Mutating an antibody against an Aeromonas DUF4054 protein

The target is a DUF4054 domain-containing protein from Aeromonas: MDITPDIVGHFRASFFGQFGKEDTYPTEKVIFALQEASYETGGSRWGEYGSQTLKQRGMFYLAAHLLTQPTRADLKTTSFGQQYQKLRRRVGMGAIAC

The starting antibody Fv, numbered sequentially along each chain, is: VH: EVQLVESGGGLVQPGGSLRLSCAASGFPFRYFWMNWVRQAPGKGLEWVGEIKNKLDSYTTHYAESVKGRFTISRDDSKNSLYLQMNSLKTEDTAVYYCAREHPGMPPPEDSEEVSGPWGQGTTVTVSS VL: DIVMTQTPLSLSVTPGQPASISCKSSQSLVDKNGFTQLNWVLQKPGQSPQRLIYEASNRDSGVPDRFSGSGSGTDFTLKISRVEAEDVGVYYCMQSLDLSTFGQGTKLEIK

Computed backbone of the complex, before any changes:
């Protein structure tokens, strides 16, 4: 999906204390992380992007992980990656439980 | 520092009107859903209504007890939330708080950030 | 409207002892995405309310780990493992699934 300025702004607002400042996390890096996370959450079980959706939450936690782990380290190394793993398991279980 | 400051409370007669304001600072106000909550003297908390952000078309919802009499609005360029109260009743006597709603993405529980604080409240008294 | 029922309405606890507050909703609080829209709010004496727990079990930032939330569907519990003097106040459960509503409140006192 296209990463708009409003999506970047909403991402920064969601984690304002850590990702609110452009000096620490330049917009170009935030866009790259969100684009990668958007691709990884592209399966139909994530649904469409929208306010307070599974897609938004998964995309934002994964992007936050990628920003704190520039080398793409294991998801369990950050609290954001751990939250993403919980959601990803739910997305898989949702398909089984439905 | 995240701050929400309510103002505009006062004494008003039944049938009167008041406009409350909530000034926001220290966070990107325009992305947050906002709530009004009230507390009558010696009573518990009562939700009054909400206004969503631009992404959700600024949609509003109201408690049945205030629907048709109260209007919530916001001005994102001024970081301000408003509550227009018309046809006031003695039952509307309360302290009114504004509160930001989490933007749908709670931070991890080990975060050091202060969670969404409520304002200090502004007092509305409706009496003859 | 979704009715939220808290028990007990008043609780007196010796410092260092555990406390438990129950909240029941008149219908399931699970939203279409599988998230439980149940919050716990504390109002300390003379202060504005503050959220402690969101989505039934997630602590807000800065909330001590002695606070824990649990439950699903319609039955929820807030636990304080070791009550401290600063924990006095009124605890509310609040649903945010549909038109937000609060429980009656539970007053926690130190004896």
């Amino acid at each position: 999906m296209d990463i708009t300025p409003d999506i970047v702004g909403h991402f920064r607002a969601s984690f304002f204390g850590q990702f609110g400042k452009e000096d620490t996390y330049p917009t170009e890096k935030v866009i790259f992380a969100l684009q990668e996370a958007s691709y990884e959450t592209g399966g139909s079980r994530w649904g469409e992007y929208g306010s307070q959706t599974l897609k938004q939450r998964g995309m934002f936690y994964l992007a936050a992980h990628l920003l704190t782990q520039p080398t793409r380290a294991d998801l369990k190394t950050t609290s954001f990656g751990q939250q993403y793993q919980k959601l990803r398991r739910r997305v898989g279980m949702g398909a089984i439980a439905c | 520092e995240v701050q929400l400051v309510e103002s505009g409370g006062g004494l008003v007669q039944p049938g009167g009107s008041l406009r409350l304001s909530c000034a926001a600072s220290g966070f990107p106000f325009r992305y947050f859903w906002m709530n009004w909550v009230r507390q009558a003297p010696g009573k518990g908390l009562e939700w009054v209504g909400e206004i969503k952000n631009k992404l959700d078309s600024y949609t509003t919802h109201y408690a049945e007890s205030v629907k048709g009499r109260f209007t919530i609005s916001r001005d994102d360029s001024k970081n301000s939330l408003y509550l227009q109260m018309n046809s006031l009743k003695t039952e509307d006597t309360a302290v009114y708080y504004c509160a930001r709603e989490h933007p749908g993405m709670p931070p991890p529980e080990d975060s050091e950030e202060v969670s969404g604080p409520w304002g200090q409240g502004t007092t509305v008294t409706v009496s003859s | 409207d979704i009715v939220m029922t808290q028990t007990p309405l008043s609780l007196s606890v010796t410092p260092g002892q555990p406390a438990s507050i129950s909240c029941k909703s008149s219908q399931s609080l699970v939203d279409k995405n599988g998230f439980t829209q149940l919050n716990w709010v504390l109002q300390k004496p003379g202060q504005s309310p503050q959220r402690l727990i969101y989505e039934a079990s997630n602590r807000d930032s800065g909330v001590p780990d002695r606070f824990s939330g649990s439950g699903s569907g319609t039955d929820f519990t807030l636990k304080i493992s070791r009550v401290e003097a600063e924990d006095v106040g009124v605890y509310y459960c609040m649903q945010s699934l549909d038109l937000s509503t609060f429980g009656q409140g539970t007053k926690l006192e130190i004896k």

All structures and binding outcomes here are computed predictions, and none has been measured in an experiment.

How does heavy-chain P108E affect binding? Predicted binding is impaired. Pro108, in CDR-H3, rests against target Ser79 and Phe80. Glutamate hydrogen-bonds to Ser79 and touches target Tyr61 and Phe80, but hydrogen bonds from heavy-chain Pro106 to Tyr61 and heavy-chain Asp110 to Ser79 disappear. In this design, the new contacts may not repay the disturbance to their neighbours. The starting design stays.

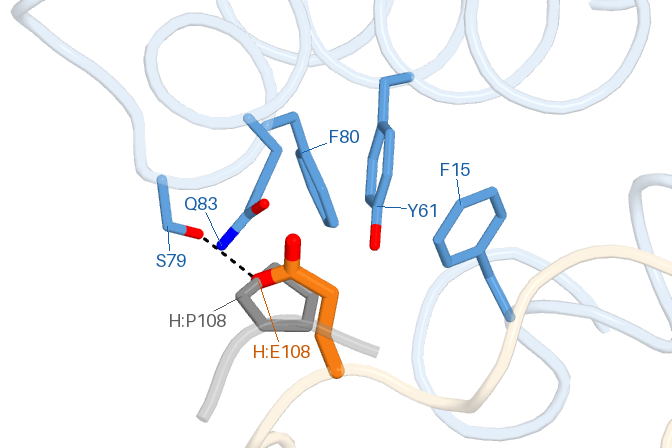
Heavy-chain P108E is shown with the old side chain gray, the new one orange, and target residues including Tyr61, Ser79 and Phe80 blue. Only one of the repeated predictions is pictured each time, with dashes for its possible hydrogen bonds; the text counts only contacts that most of the models share.

Are heavy-chain P28W and Y31D together likely to strengthen binding? No, they are predicted to weaken it. In CDR-H1, Pro28 touches target Ala13 and Phe16, while Tyr31 lies along target Gly9, His10 and Ala13. Both replacements lose Ala13, and uncovering that small nonpolar patch may outweigh a new hydrogen bond from heavy-chain Asn53 to His10. Neither mutation can be blamed alone, and both are dropped.

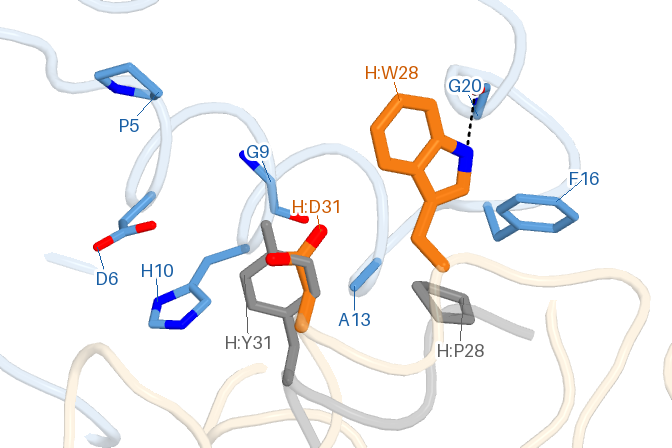
Heavy-chain P28W and Y31D appear beside target Gly9, His10, Ala13 and Phe16.

Would you keep the heavy-chain N53D candidate or drop it? Keep it; predicted binding improves, making it the best design so far. Asn53, in CDR-H2, only grazes target His10, whereas aspartate hydrogen-bonds to it. A carboxylate is a good acceptor for a histidine NH, so the mutation plausibly improves the pairing without adding bulk. Light-chain Asn33 also gains a backbone hydrogen bond to target Arg90.

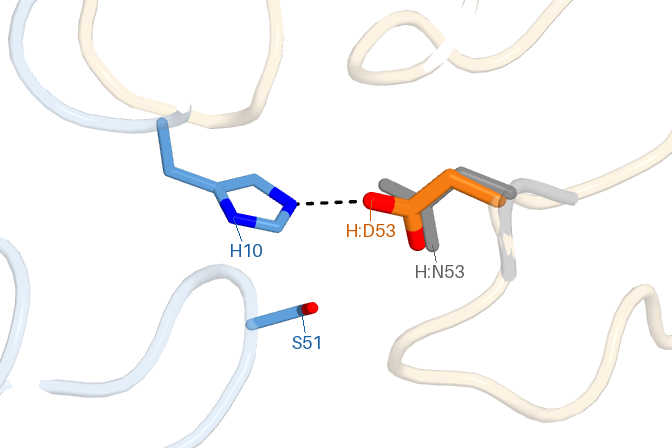
Heavy-chain N53D is shown with target His10 and Ser51.

Do heavy-chain Y31R and G104L improve complementarity with the target? No, modelled binding becomes far worse, and neither is kept. Arg31 retains the tyrosine's partners and adds a salt bridge to target Asp6. In CDR-H3, Leu104 meets target His10 and Gln56 but loses glycine's backbone hydrogen bond to target Arg57. Heavy-chain Asp53 and Asp56 also lose their hydrogen bonds to target His10 and Ser51. Crowding by leucine is a possible cause, although this candidate does not separate the mutations.

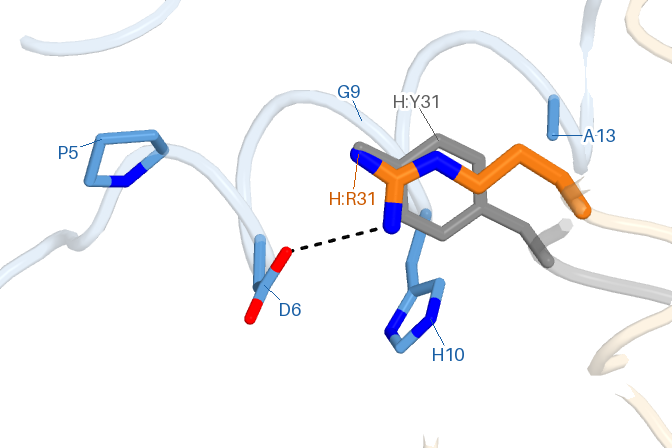
Heavy-chain Y31R is drawn with target Asp6, Gly9, His10 and Ala13.

What happens to binding with heavy-chain Y31K and L55I? It is predicted to be greatly impaired, so the pair is dropped. Lys31 forms a salt bridge with target Asp6 and still touches Gly9, but gives up His10 and Ala13. In CDR-H2, Leu55 contacts target His10 and Ser51; isoleucine trades Ser51 for Asp6. An exposed salt bridge may be poor compensation for the surface an aromatic ring covers, though isoleucine's different branching could also matter.

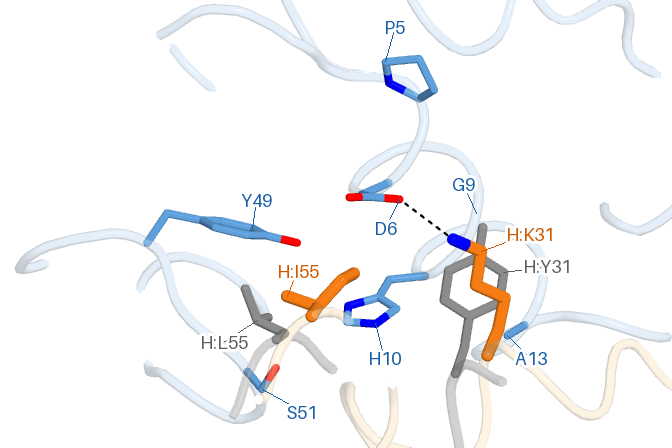
Heavy-chain Y31K and L55I appear with target Asp6, Gly9, His10, Ala13 and Ser51.

Is heavy-chain P28F likely to strengthen binding? No, weaker binding is expected, and proline stays. Phenylalanine keeps the contacts with target Ala13 and Phe16 and also reaches target Arg12, so the contacts do not explain the decline. Proline restricts the backbone and may help hold CDR-H1 in shape.

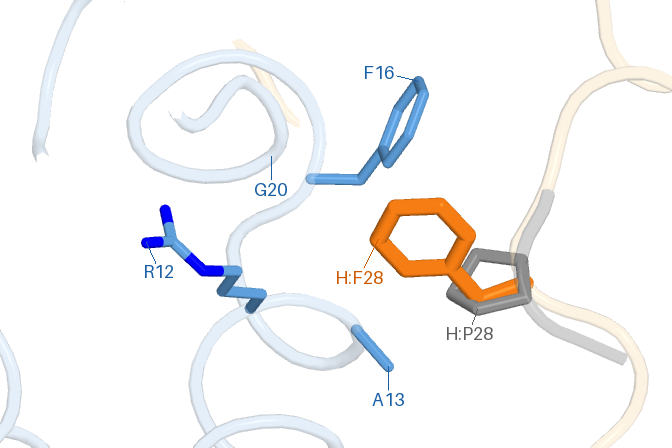
Heavy-chain P28F is shown beside target Arg12, Ala13 and Phe16.

Would you keep or drop heavy-chain D53F? Either way, predicted binding hardly shifts, and the best design so far retains Asp53. Phenylalanine leans against target His10 in place of the hydrogen bond. Heavy-chain Lys54 gains a salt bridge to target Asp6, while heavy-chain Leu55 loses touch with His10. These exchanges seem to balance, suggesting more than one way to engage the histidine.

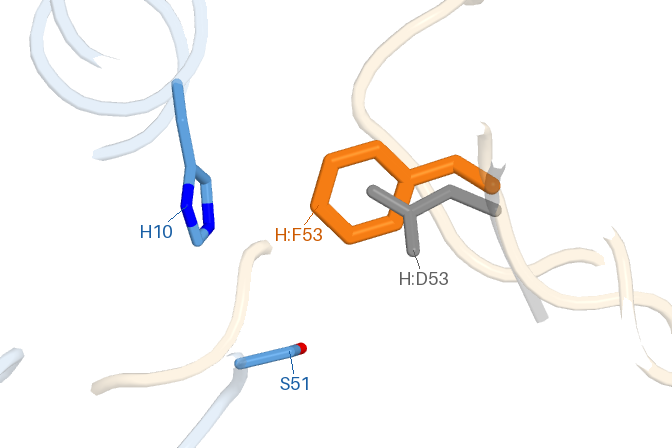
Heavy-chain D53F is drawn with target His10 and Ser51.

Does heavy-chain P103K improve the fit to the target? Yes, computed binding improves, and Lys103 joins Asp53 in the best design so far. Pro103, in CDR-H3, touches only target Ser14. Lysine keeps that contact, extends to target Ala13 and hydrogen-bonds to His10. Its long nonpolar stem and polar tip appear to suit this helix, enough to offset losses that include the hydrogen bond from heavy-chain Asp110 to target Ser79.

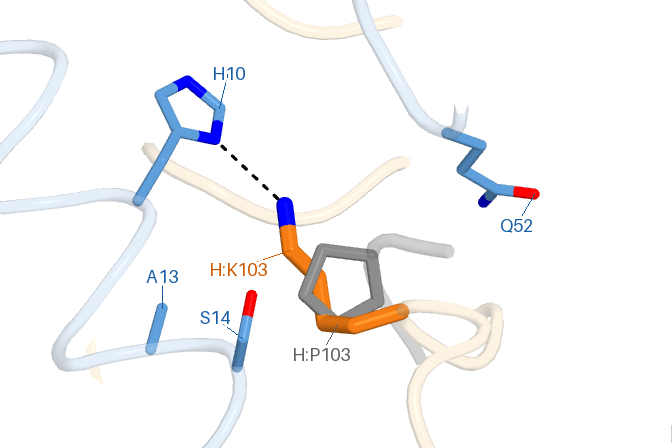
Heavy-chain P103K appears with target His10, Ala13, Ser14 and Gln52.

How would you characterise the effect of heavy-chain G104Q? Predicted binding is impaired, so glycine stays. Glutamine preserves the backbone hydrogen bond to target Arg57 and adds contact with target Gln52, while light-chain Asn33 loses target Thr53. These contacts offer no clear explanation. Taken with the leucine candidate, the result suggests that the loop benefits from glycine's small size or backbone freedom.

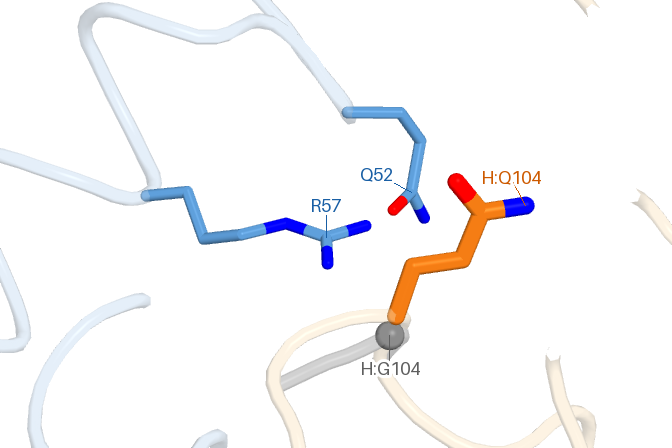
Heavy-chain G104Q is shown with target Gln52 and Arg57.

Is heavy-chain D53S likely to tighten binding? No, it is predicted to weaken it greatly, and aspartate is retained. Serine loses the hydrogen bond to target His10 and finds no lasting partner. Heavy-chain Lys103 also loses its bond to His10 and its contact with target Ser14. Serine is probably too short to engage the histidine as aspartate or phenylalanine can, and the effect seems to spread to CDR-H3.

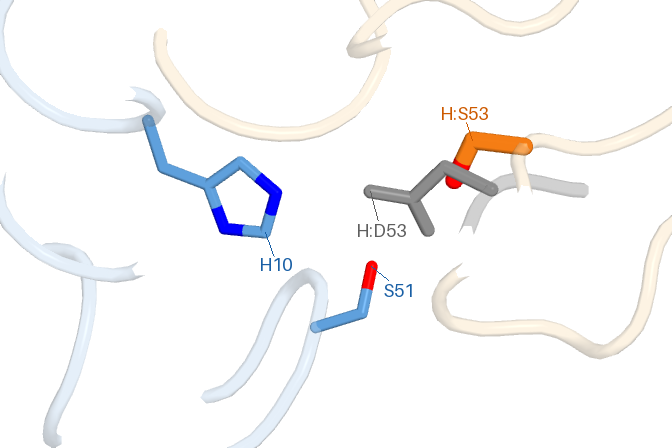
Heavy-chain D53S is drawn beside target His10 and Ser51.

Would you keep a candidate with heavy-chain P108E and S111T? Keep it; modelled binding improves, and both CDR-H3 mutations enter the best design so far. Glu108 only brushes target Ser79 and Phe80, where proline sits snugly, and neither serine nor threonine at 111 touches the target consistently. The contacts therefore leave the gain unexplained. P108E alone is unfavorable in the starting design, but this candidate also carries heavy-chain Asp53 and Lys103, so the credit cannot simply go to Thr111.

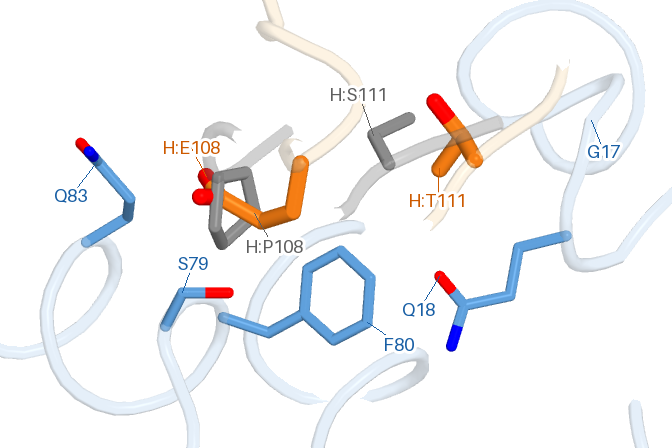
Heavy-chain P108E and S111T appear with target Gly17, Gln18, Ser79 and Phe80.

Does heavy-chain K103D improve complementarity at the interface? No, predicted binding worsens sharply, and lysine stays. Lys103 engages target His10, Ala13 and Ser14, but with aspartate the antibody cannot be placed reliably, so its contacts are unknown. Shorter reach, or another negative charge near heavy-chain Asp53, could be responsible.

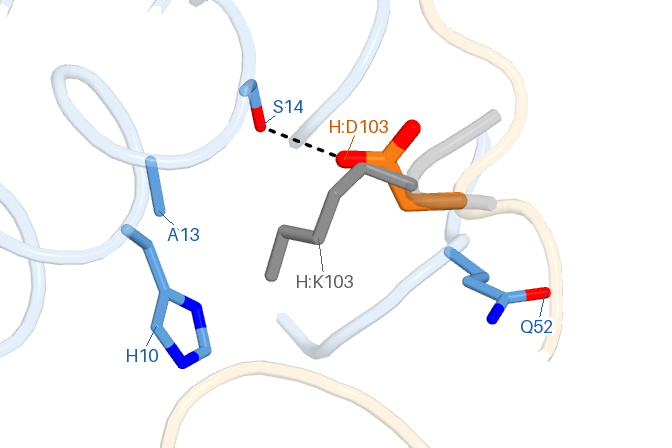
Heavy-chain K103D is shown with target His10, Ala13, Ser14 and Gln52.

What does heavy-chain P28I do to binding? Computed binding is severely impaired, and the mutation is dropped. Like proline, isoleucine touches target Ala13 and Phe16. The losses lie elsewhere: heavy-chain Leu55 leaves target Ser51, and hydrogen bonds vanish from heavy-chain His102 to target Gln52 and from heavy-chain Lys103 to target His10. As with tryptophan and phenylalanine, a hydrophobic side chain seems unable to replace proline's influence on loop shape.

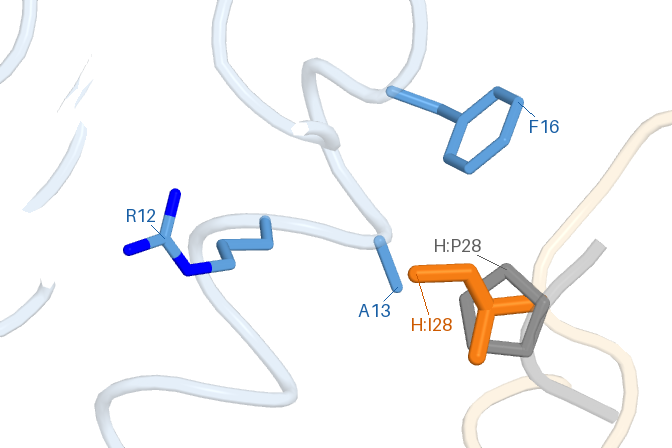
Heavy-chain P28I is drawn with target Arg12, Ala13 and Phe16.

Is heavy-chain K103Y likely to strengthen binding? No, much weaker binding is predicted, and it is not kept. Tyrosine lies against target His10 and Ser14 and hydrogen-bonds to target Gln56, but lacks lysine's bond to His10 and its contact with Ala13. Heavy-chain Tyr31 also loses Ala13, and heavy-chain His102 loses its backbone bond to target Gln52. The rigid ring may fit this space less well than a flexible chain.

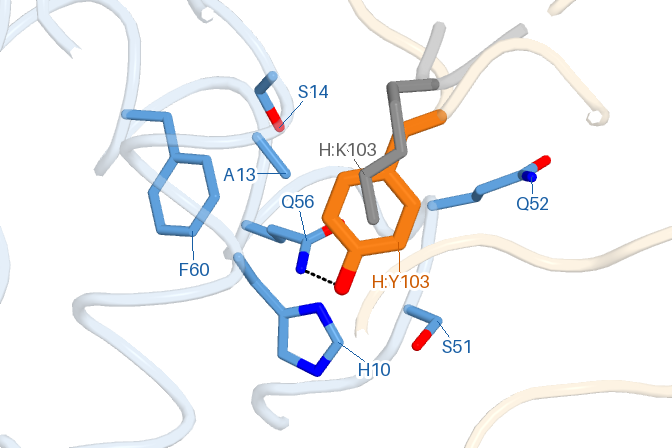
Heavy-chain K103Y appears beside target His10, Ala13, Ser14 and Gln56.

Would you keep heavy-chain K103S or drop it? Drop it; predicted binding suffers badly. Ser103 forms a backbone-to-backbone hydrogen bond with target Gln52 but gives up target His10, Ala13 and Ser14. Heavy-chain Trp33 and light-chain Asn33 also gain contact with Gln52, yet gathering around that target loop apparently cannot replace lysine's reach to the helix.

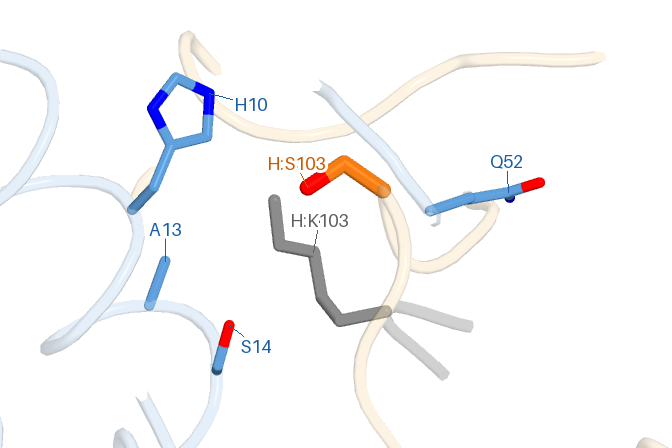
Heavy-chain K103S is shown with target His10, Ala13, Ser14 and Gln52.

The best design overall carries heavy-chain N53D, P103K, P108E and S111T, with the light chain unchanged. It is predicted to bind far better than the start, through a confidently modelled interface. Its sequence is: VH: EVQLVESGGGLVQPGGSLRLSCAASGFPFRYFWMNWVRQAPGKGLEWVGEIKDKLDSYTTHYAESVKGRFTISRDDSKNSLYLQMNSLKTEDTAVYYCAREHKGMPPEEDTEEVSGPWGQGTTVTVSS VL: DIVMTQTPLSLSVTPGQPASISCKSSQSLVDKNGFTQLNWVLQKPGQSPQRLIYEASNRDSGVPDRFSGSGSGTDFTLKISRVEAEDVGVYYCMQSLDLSTFGQGTKLEIK

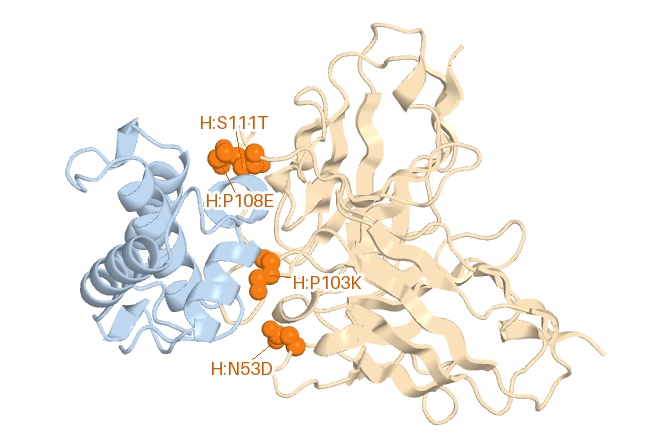
The whole final complex shows the target in pale blue and the antibody in pale orange, with the side chains that differ from the start as orange spheres.

The predictions favor a binder that engages target His10 and its helix from several loops. Heavy-chain 53 needs a side chain that reaches the histidine: aspartate accepts a hydrogen bond, and phenylalanine does about as well where tried. Heavy-chain 103 does best with long, flexible lysine, which bonds to His10 while covering target Ala13 and Ser14. Heavy-chain Pro28 and aromatic Tyr31 cover the same helix, although Tyr31 is only ever mutated alongside another residue. Heavy-chain Glu108 and Thr111 are favored as a pair in this setting, for reasons the contacts do not reveal.

The modelled interface also centres on target Arg57, which meets the backbone of heavy-chain Gly104, the negative charge of light-chain Glu55, and the hydrophobic side chains of heavy-chain Met105 and light-chain Phe35; the last three are untested by mutation. On the heavy chain, the predictions argue against large hydrophobic replacements for Pro28, added bulk at 104, serine at 53, and short or aromatic side chains at 103. They favor preserving the contacts around target His10, Ala13 and Arg57 over trading them for a new salt bridge or hydrogen bond nearby.